# Editing a nanobody against acetyl-coenzyme A synthetase

The target was a segment of acetyl-coenzyme A synthetase, the enzyme that joins acetate to coenzyme A. The binding site comprised an exposed strand, neighbouring loops and helical surface, notably a helix near the C-terminus.

Target sequence: MDDVIKSSGYRIGPFEVESALMEHPAVLECAVTPVPDPARGQAIKATVVLTKEYSPSEELIKELQVYVKKATAPYKYPRIIEFTEALPKTVSGKIKRAVIRERDRLAYEQLS

Starting nanobody (VHH): EVQLVESGGGLVQAGGSLRLSCVASGIDLRFTIMAWYRQPPGNERDWVATIYGDDTYYADSVKGRFTVSRDNAKNTLYLQMNSLEPEDTATYYCWDVPRDIWGQGTLVTVSS

Here is the predicted structure of the unmutated complex.
């Protein structure tokens, strides 16, 4: 399955959004995946692991969203940001985005 | 260490109400996607409801009868269940989606 996010008629590459997030000093690593969204088809979600100098906050969420809008385009910011301590990874260290997508599908099962 | 502990289950007659609690430790419920699932006896787990921030989502089978909410001061997730039916009989679980952590479950039995 390709990783392209289809939101409001746009095709959005998750790697571009991830790259923008990775530029921010708060972000240690992240994964960008689609979630169902009744208004848009899909919404952009970022799962973020923070560097030790930062803590989760509503203010930080807004800061990251503003940063991505400026670094890419207004329609490419993650509408959902969640924080966690680690991302699921293969033994080789690659992020398992399919695992993240499946968990989100199960969490939003009857939305789209 | 993240832990989720559900409580509030029990035996209730059809038409009755129960409020389930999911007490979280080691995470801040404001910044994570949380879900309620249920497993009817002898069946697979079924999605019930999801909450992120102030956004809530419900399975069609429970819309209008169940309400998910969060008390940030107690770091506790709630599921208010009204107009209970025998088909709602199940073990109910809360789930922290990005960490893939489940509580132990709380049994709800709805008698006719």
């Amino acid at each position: 399955m390709d990783d392209v996010i289809k939101s409001s008629g746009y095709r959005i590459g998750p790697f571009e959004v991830e790259s923008a997030l990775m530029e921010h000093p708060a972000v240690l690593e992240c994964a960008v995946t689609p979630v169902p969204d009744p208004a848009r088809g899909q919404a952009i979600k970022a799962t973020v692991v923070l560097t030790k100098e930062y803590s989760p906050s509503e203010e930080l969420i807004k800061e990251l969203q503003v940063y991505v809008k400026k670094a890419t385009a207004p329609y490419k910011y993650p509408r959902i940001i969640e924080f966690t301590e680690a991302l699921p990874k293969t033994v080789s260290g690659k992020i398992k985005r399919a695992v993240i997508r499946e968990r989100d599908r199960l969490a939003y099962e009857q939305l789209s | 260490e993240v832990q989720l502990v559900e409580s509030g289950g029990g035996l209730v007659q059809a038409g009755g109400s129960l409020r389930l609690s999911c007490v979280a430790s080691g995470i801040d419920l404001r910044f994570t996607i949380m879900a309620w699932y249920r497993q009817p006896p002898g069946n697979e787990r079924d999605w019930v409801a999801t909450i992120y921030g102030d956004d809530t989502y419900y399975a069609d089978s429970v819309k209008g009868r169940f309400t998910v909410s969060r008390d940030n001061a107690k770091n506790t997730l709630y599921l208010q269940m009204n107009s209970l039916e025998p088909e709602d009989t199940a073990t109910y679980y809360c789930w922290d989606v990005p960490r893939d952590i489940w509580g132990q479950g709380t049994l709800v039995t709805v008698s006719s």

Residues are numbered sequentially along each chain, not by an antibody scheme. In the starting model, the binder's CDR1, CDR2 and CDR3 loops all reached the target stretch from I80 to E85. CDR3 also lay against the target helix at R103 to A107, where binder framework residues Y37 and W47 hydrogen-bonded to the backbone. Every structure here was predicted, and every binding outcome was computed from those structures rather than measured.

A script made each mutant from the current lead, the best design so far, which at first was the starting nanobody.

## 1. F to V at position 31

Binder F31, in CDR1, nestled against target P56, S57, E58, I61 and F83, and its backbone hydrogen-bonded to that of F83. In silico, the edit to valine lowered affinity sharply, and the lead was kept.

The mutant had no reliable pose. A short, branched side chain probably could not fill the space the ring had occupied.

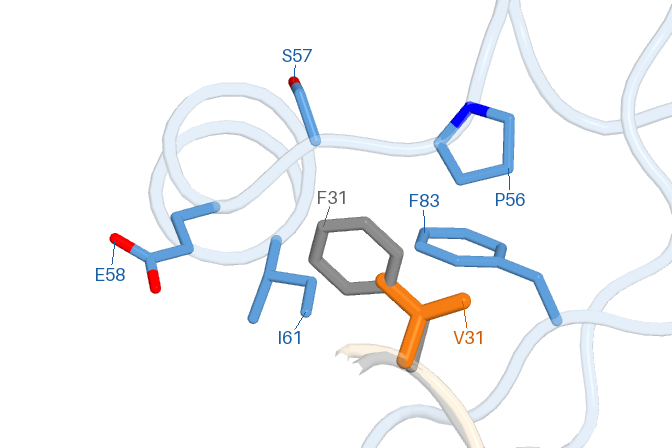
F to V at position 31, overlaid on the lead's pose, with the old side chain gray, the new one orange and target P56, S57, E58, I61 and F83 blue. In every panel, a dashed line is a polar contact in that particular model; a bond that most other predictions lack is treated as absent in the text.

## 2. F to N at position 31

Asparagine replaced the same ring beside target P56, I61 and F83. Next to the current lead, this mutant was predicted to bind far worse, and it was dropped.

Its placement on the target was uncertain. A small polar amide is likely a poor partner for those nonpolar side chains.

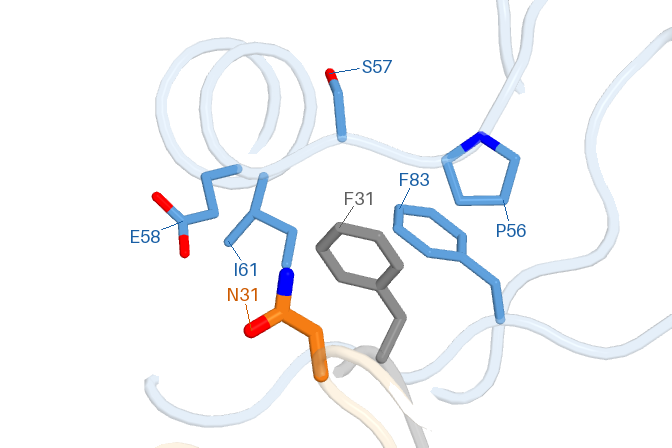
F to N at position 31, overlaid on the lead's pose near target P56, I61 and F83.

## 3. F to Y at position 31, T to N at position 32

Binder F31 lay against the patch around target I61, while T32 only grazed target E82. With both edits, the complex was expected to form far less readily, so neither was kept.

No dependable pose emerged. Tyrosine's hydroxyl may have been awkward to bury, but its effect could not be separated from the neighbouring edit.

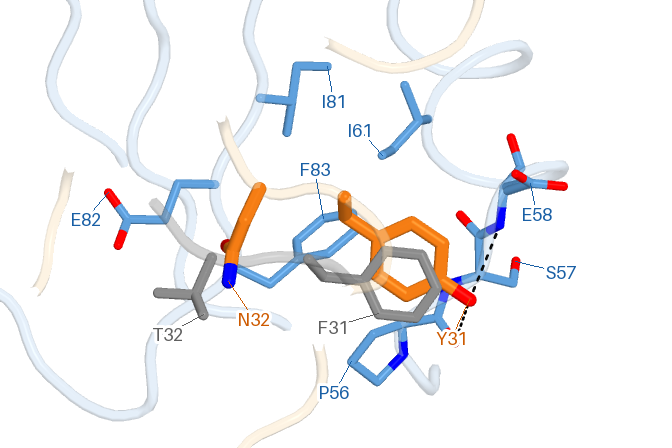
F to Y at position 31 and T to N at position 32, with target I61, E82 and F83.

## 4. Y to R at position 52

Binder Y52, in CDR2, rested on target I80 and I81 and hydrogen-bonded to the I81 backbone. The binder bearing arginine fell far short of the current lead in the prediction and was discarded.

The modelled complex was too uncertain to show contacts. A long, charged side chain may be hard to accommodate beside these isoleucines.

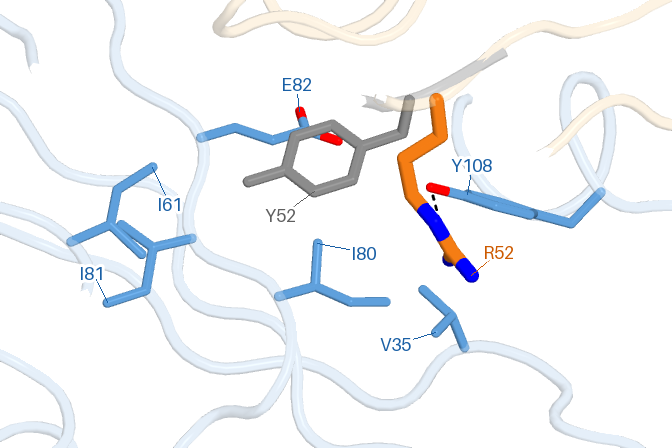
Y to R at position 52, with target I80, I81, E82 and Y108.

## 5. P to L at position 98, R to N at position 99

In CDR3, binder P98 touched target E82 and hydrogen-bonded through its backbone to target R103. Binder R99 bonded to the target F83 backbone, lay against T84 and formed a salt bridge with E85. In silico, the edits greatly reduced affinity, and the lead stood.

The mutant could not be placed reliably. Asparagine lacks arginine's reach and charge, a plausible cause, though leucine's bulk could also have contributed.

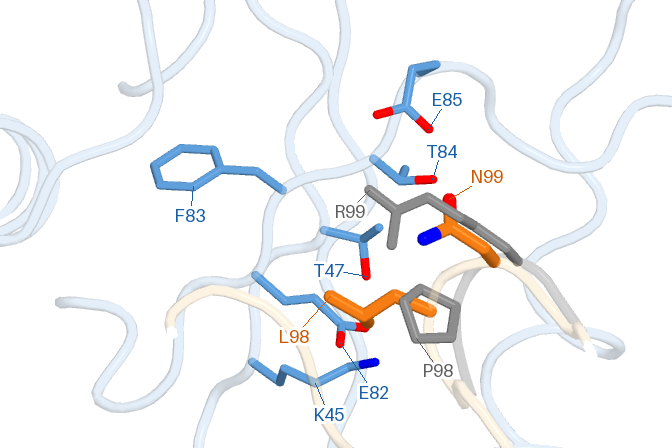
P to L at position 98 and R to N at position 99, overlaid on the lead's pose near target E82, F83, T84 and E85.

## 6. F to L at position 31, I to V at position 33

Binder F31 occupied the target's I61 patch. Binder I33 touched target K45, E82 and Y108, with a backbone hydrogen bond to E82. Compared with the current lead, the mutant was modelled as binding far worse and was set aside.

It gave no trustworthy pose. Losing the ring was a likely cause given mutants 1 and 2, but this pair isolated neither edit.

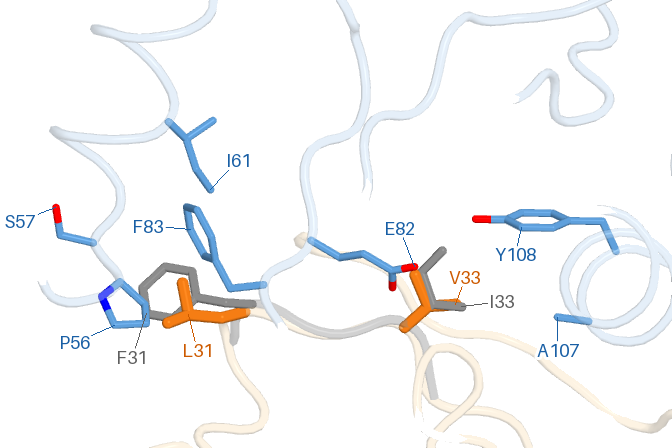
F to L at position 31 and I to V at position 33, overlaid on the lead's pose near target I61, E82, F83 and Y108.

## 7. V to L at position 97, R to K at position 99

Binder V97 sat against target R103 and A107, and R99 paired with target E85. After these edits, the complex was predicted to form much less readily, and both were dropped.

The binding geometry was unresolved. Although both edits were conservative, leucine may have crowded the helix, and lysine keeps arginine's charge without its broad hydrogen-bonding group.

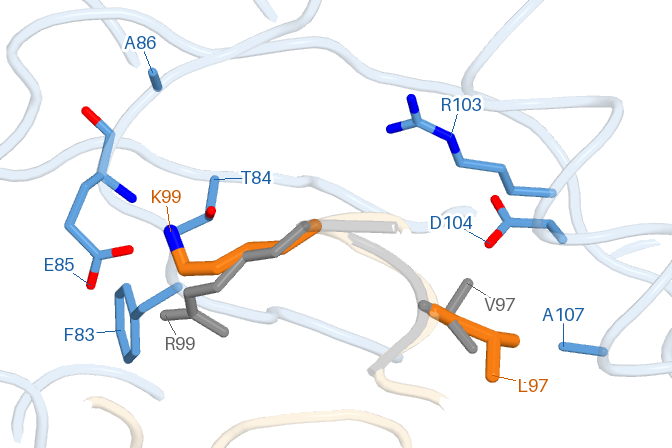
V to L at position 97 and R to K at position 99, overlaid on the lead's pose near target F83, E85, R103 and A107.

## 8. T to I at position 50, D to I at position 100

Binder T50 touched target A107 and hydrogen-bonded to its backbone, while D100 formed a salt bridge with target R103. The binder bearing both isoleucines was computed to underperform the current lead by a wide margin and was not kept.

No clear pose was found. Isoleucine offers neither a hydroxyl nor a charge, so either lost polar contact could have mattered.

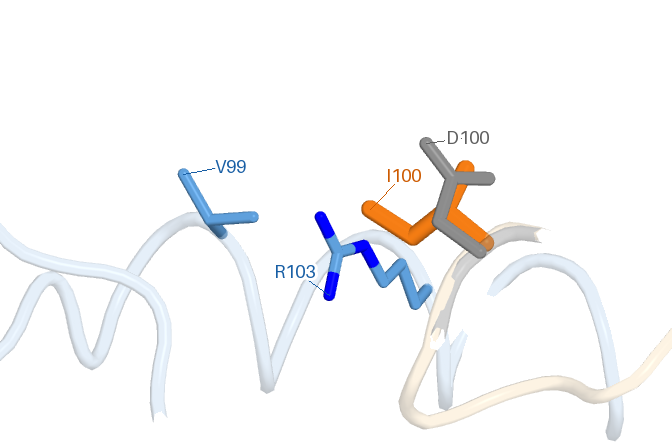
D to I at position 100, overlaid on the lead's pose near target V99 and R103.

## 9. F to I at position 31

Isoleucine replaced the binder ring that lay against target P56, I61 and F83. In silico, this edit cut affinity steeply, leaving the lead unchanged.

The mutant lacked a credible pose. Hydrophobicity alone seemed insufficient, which suggested that the patch preferred phenylalanine's size and flat shape.

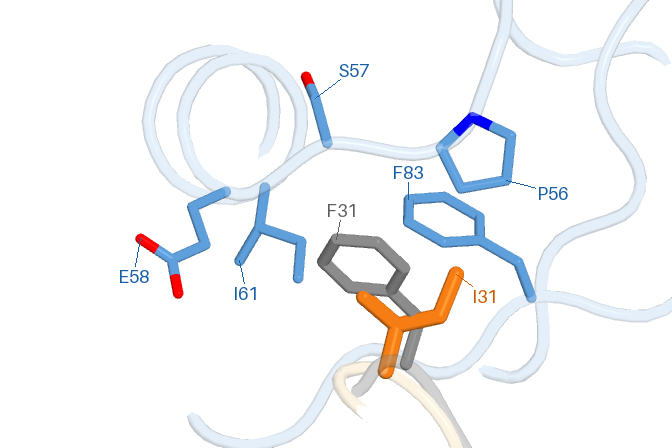
F to I at position 31, overlaid on the lead's pose near target P56, I61 and F83.

## 10. Y to A at position 52, P to A at position 98

Binder Y52 contacted target I80 and I81, while P98 touched target E82 and made a backbone hydrogen bond to R103. Next to the current lead, this mutant was predicted to bind better, and both edits were carried forward.

Binder A52 gave up the tyrosine's contacts and only brushed target Y108. A98 kept the bond to target R103 but left E82, and binder I33 lost contact with target Y108. These losses did not explain the gain. Smaller residues may have let the loops settle more comfortably, but neither edit could be credited alone.

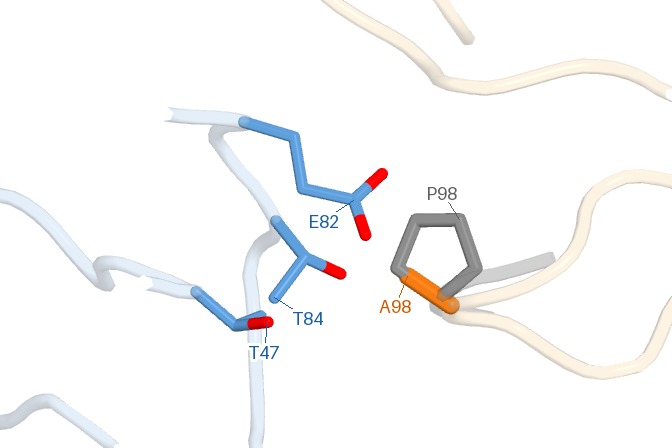
P to A at position 98, with target T47, E82 and T84.

## 11. Y to M at position 57, R to L at position 99

In the new lead, binder Y57 of CDR2 leaned on target Y108, and R99 still engaged target F83, T84 and E85. With these edits, the complex was expected to form far less readily, so they were discarded.

Binder M57 reached target Y108 and L111, but L99 merely skimmed target T84, A86 and R103. Binder I33 regained target Y108, A98 met target T84, and binder D96 came near the like-charged target E82. Losing arginine's salt bridge and hydrogen bond probably outweighed the added packing, though methionine may have shared the blame.

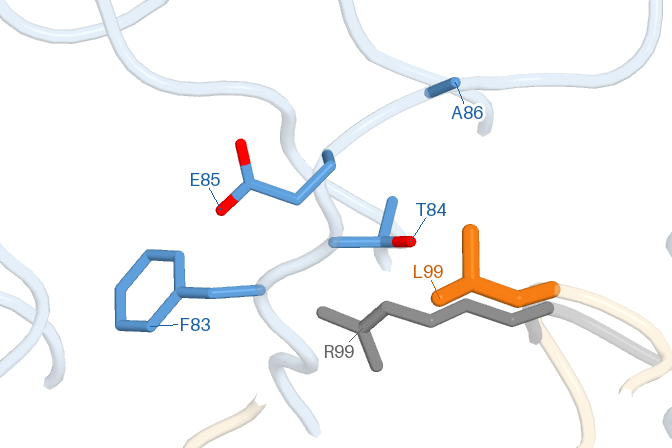
R to L at position 99, with target F83, T84, E85 and A86.

## 12. V to F at position 97

Binder V97 fitted against the target helix at R103 and A107. The binder bearing phenylalanine trailed the current lead badly in the prediction, and valine stayed.

No reliable complex was modelled. The space beside the helix was probably too tight for a ring.

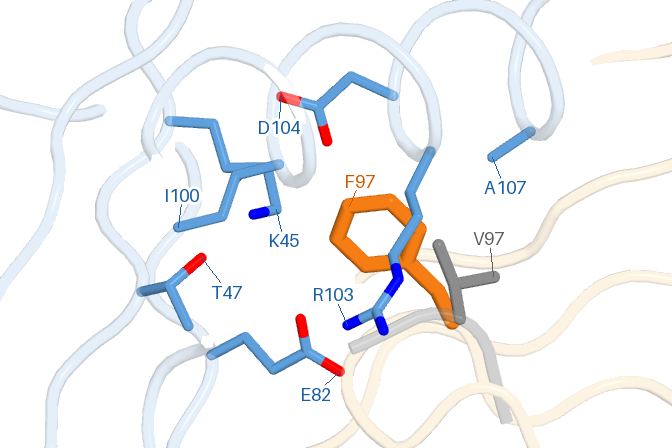
V to F at position 97, with target E82, R103, D104 and A107.

## 13. F to A at position 31, V to I at position 97

Binder F31 covered the target's I61 patch, and V97 met target R103 and A107. In silico, the paired edits weakened affinity severely, and neither was retained.

The pose was indeterminate. Removing the ring could have been enough, though isoleucine's extra carbon may also have crowded the helix.

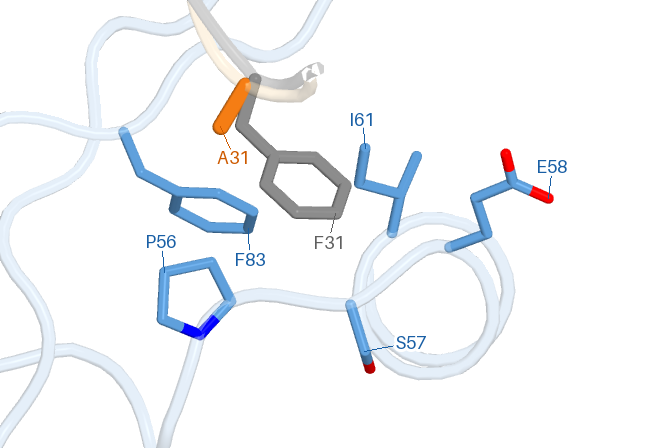
F to A at position 31, overlaid on the lead's pose near target P56, I61 and F83.

## 14. I to V at position 33

Binder I33, in CDR1, touched target K45 and E82 and hydrogen-bonded through its backbone to E82. Against the current lead, the valine mutant was predicted to bind better, and it became the lead.

V33 kept its packing and bond with target E82 but no longer reached K45, while binder T50 gained contact with target Y108. Less nonpolar bulk beside the charged residues may have eased the fit. This suggested that leucine at position 31 had been the problem in mutant 6, although that mutant came from a different lead.

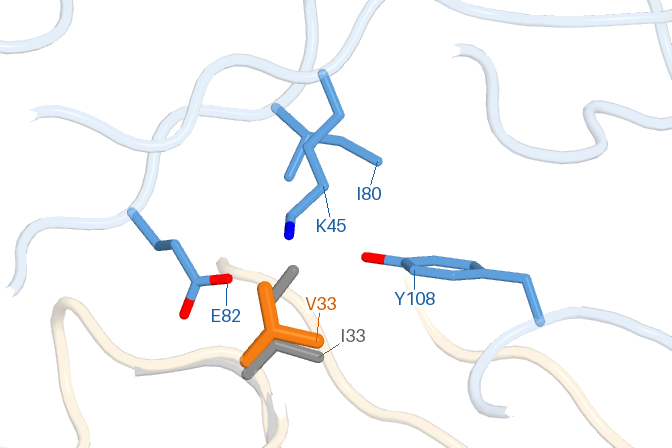
I to V at position 33, with target K45, I80, E82 and Y108.

## 15. F to Y at position 31, R to G at position 99

Binder F31 held its original contacts around target I61, as did R99 at target F83, T84 and E85. Once both were edited, the complex was predicted to form much less readily, and the lead remained.

Y31 kept the backbone bond to target F83 and all the packing except that with E58. G99 only grazed target T84 and R103. Binder A98 gained target T84, and W47 lost target Y108. With the ring largely in place, arginine's missing polar contacts seemed the likelier cause, though this was not isolated.

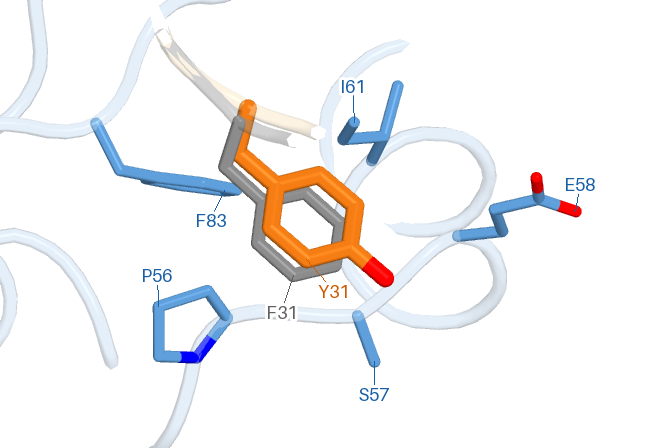
F to Y at position 31, with target P56, S57, E58, I61 and F83.

## 16. A to Y at position 98, R to G at position 99

Binder A98 bonded through its backbone to target R103, and R99 held the salt bridge to target E85. The binder bearing both edits was predicted to perform far below the current lead and was dropped.

It found no convincing placement. Glycine removed the charge and may have loosened CDR3, while tyrosine may have been too large.

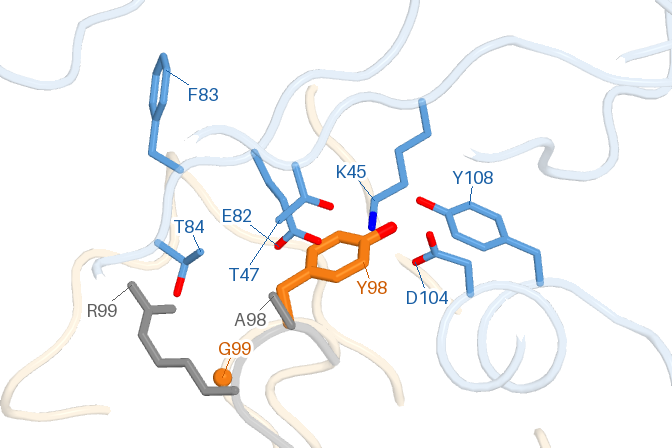
A to Y at position 98 and R to G at position 99, overlaid on the lead's pose near target T47, E82, F83 and T84.

## 17. F to M at position 31, A to V at position 98

Binder F31 rested on the target's I61 patch, and A98 made its backbone bond to target R103. In silico, these edits lowered affinity greatly and were not carried forward.

The pose was again unreliable. Flexible methionine may have been a poor substitute for a rigid ring, and branched valine may have strained CDR3.

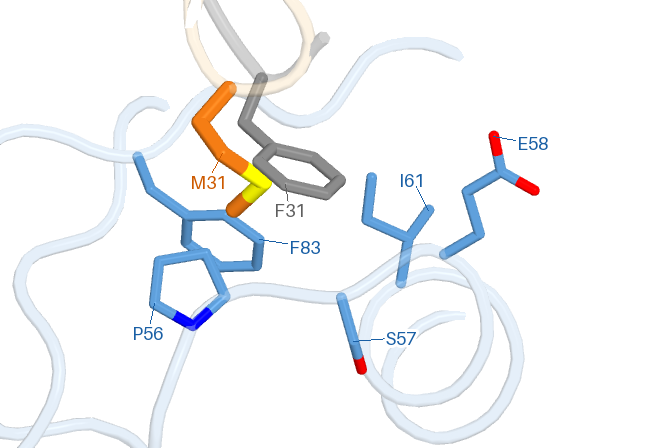
F to M at position 31, overlaid on the lead's pose near target P56, I61 and F83.

## The resulting design

The best design was mutant 14, carrying I to V at position 33, Y to A at position 52 and P to A at position 98. It was predicted to bind far better than the start, with a confidently modelled interface. In that model, binder A52 touched target I80, and binder D96 sat near the like-charged target E82.

Final sequence: EVQLVESGGGLVQAGGSLRLSCVASGIDLRFTVMAWYRQPPGNERDWVATIAGDDTYYADSVKGRFTVSRDNAKNTLYLQMNSLEPEDTATYYCWDVARDIWGQGTLVTVSS

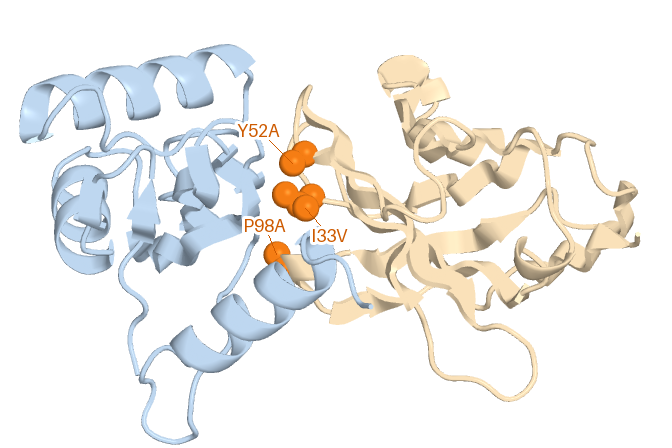
The whole final complex, with the target pale blue, the binder pale orange and the side chains that differ from the start as orange spheres.

## What this target wants from a binder

The predictions favored phenylalanine at binder position 31, against target P56, I61 and F83. Valine, isoleucine and asparagine each did far worse alone, and the other replacements, including tyrosine, did so in pairs. In CDR3, they favored compact valine at 97 against the target helix and arginine at 99, reaching target E85 and the F83 backbone. Every mutant lacking that arginine fared far worse, though each carried a second edit.

Smaller side chains were favored elsewhere: valine at 33, and alanine at 52 and 98, which were tested only together. More contact therefore did not always mean better predicted binding.

Along the target helix, binder Y37, W47 and T50 supplied hydrogen bonds to the backbone, W95 supplied aromatic packing, and acidic D100 paired with target R103. Of these, only T50 and D100 were edited, jointly and unfavorably, so the case for keeping the others rested on modelled contacts.

The predictions argued against losing the ring at 31, placing arginine at 52 or putting a large ring at 97. Less directly, they also argued against bulky residues at 98 and against giving up arginine at 99, even for lysine.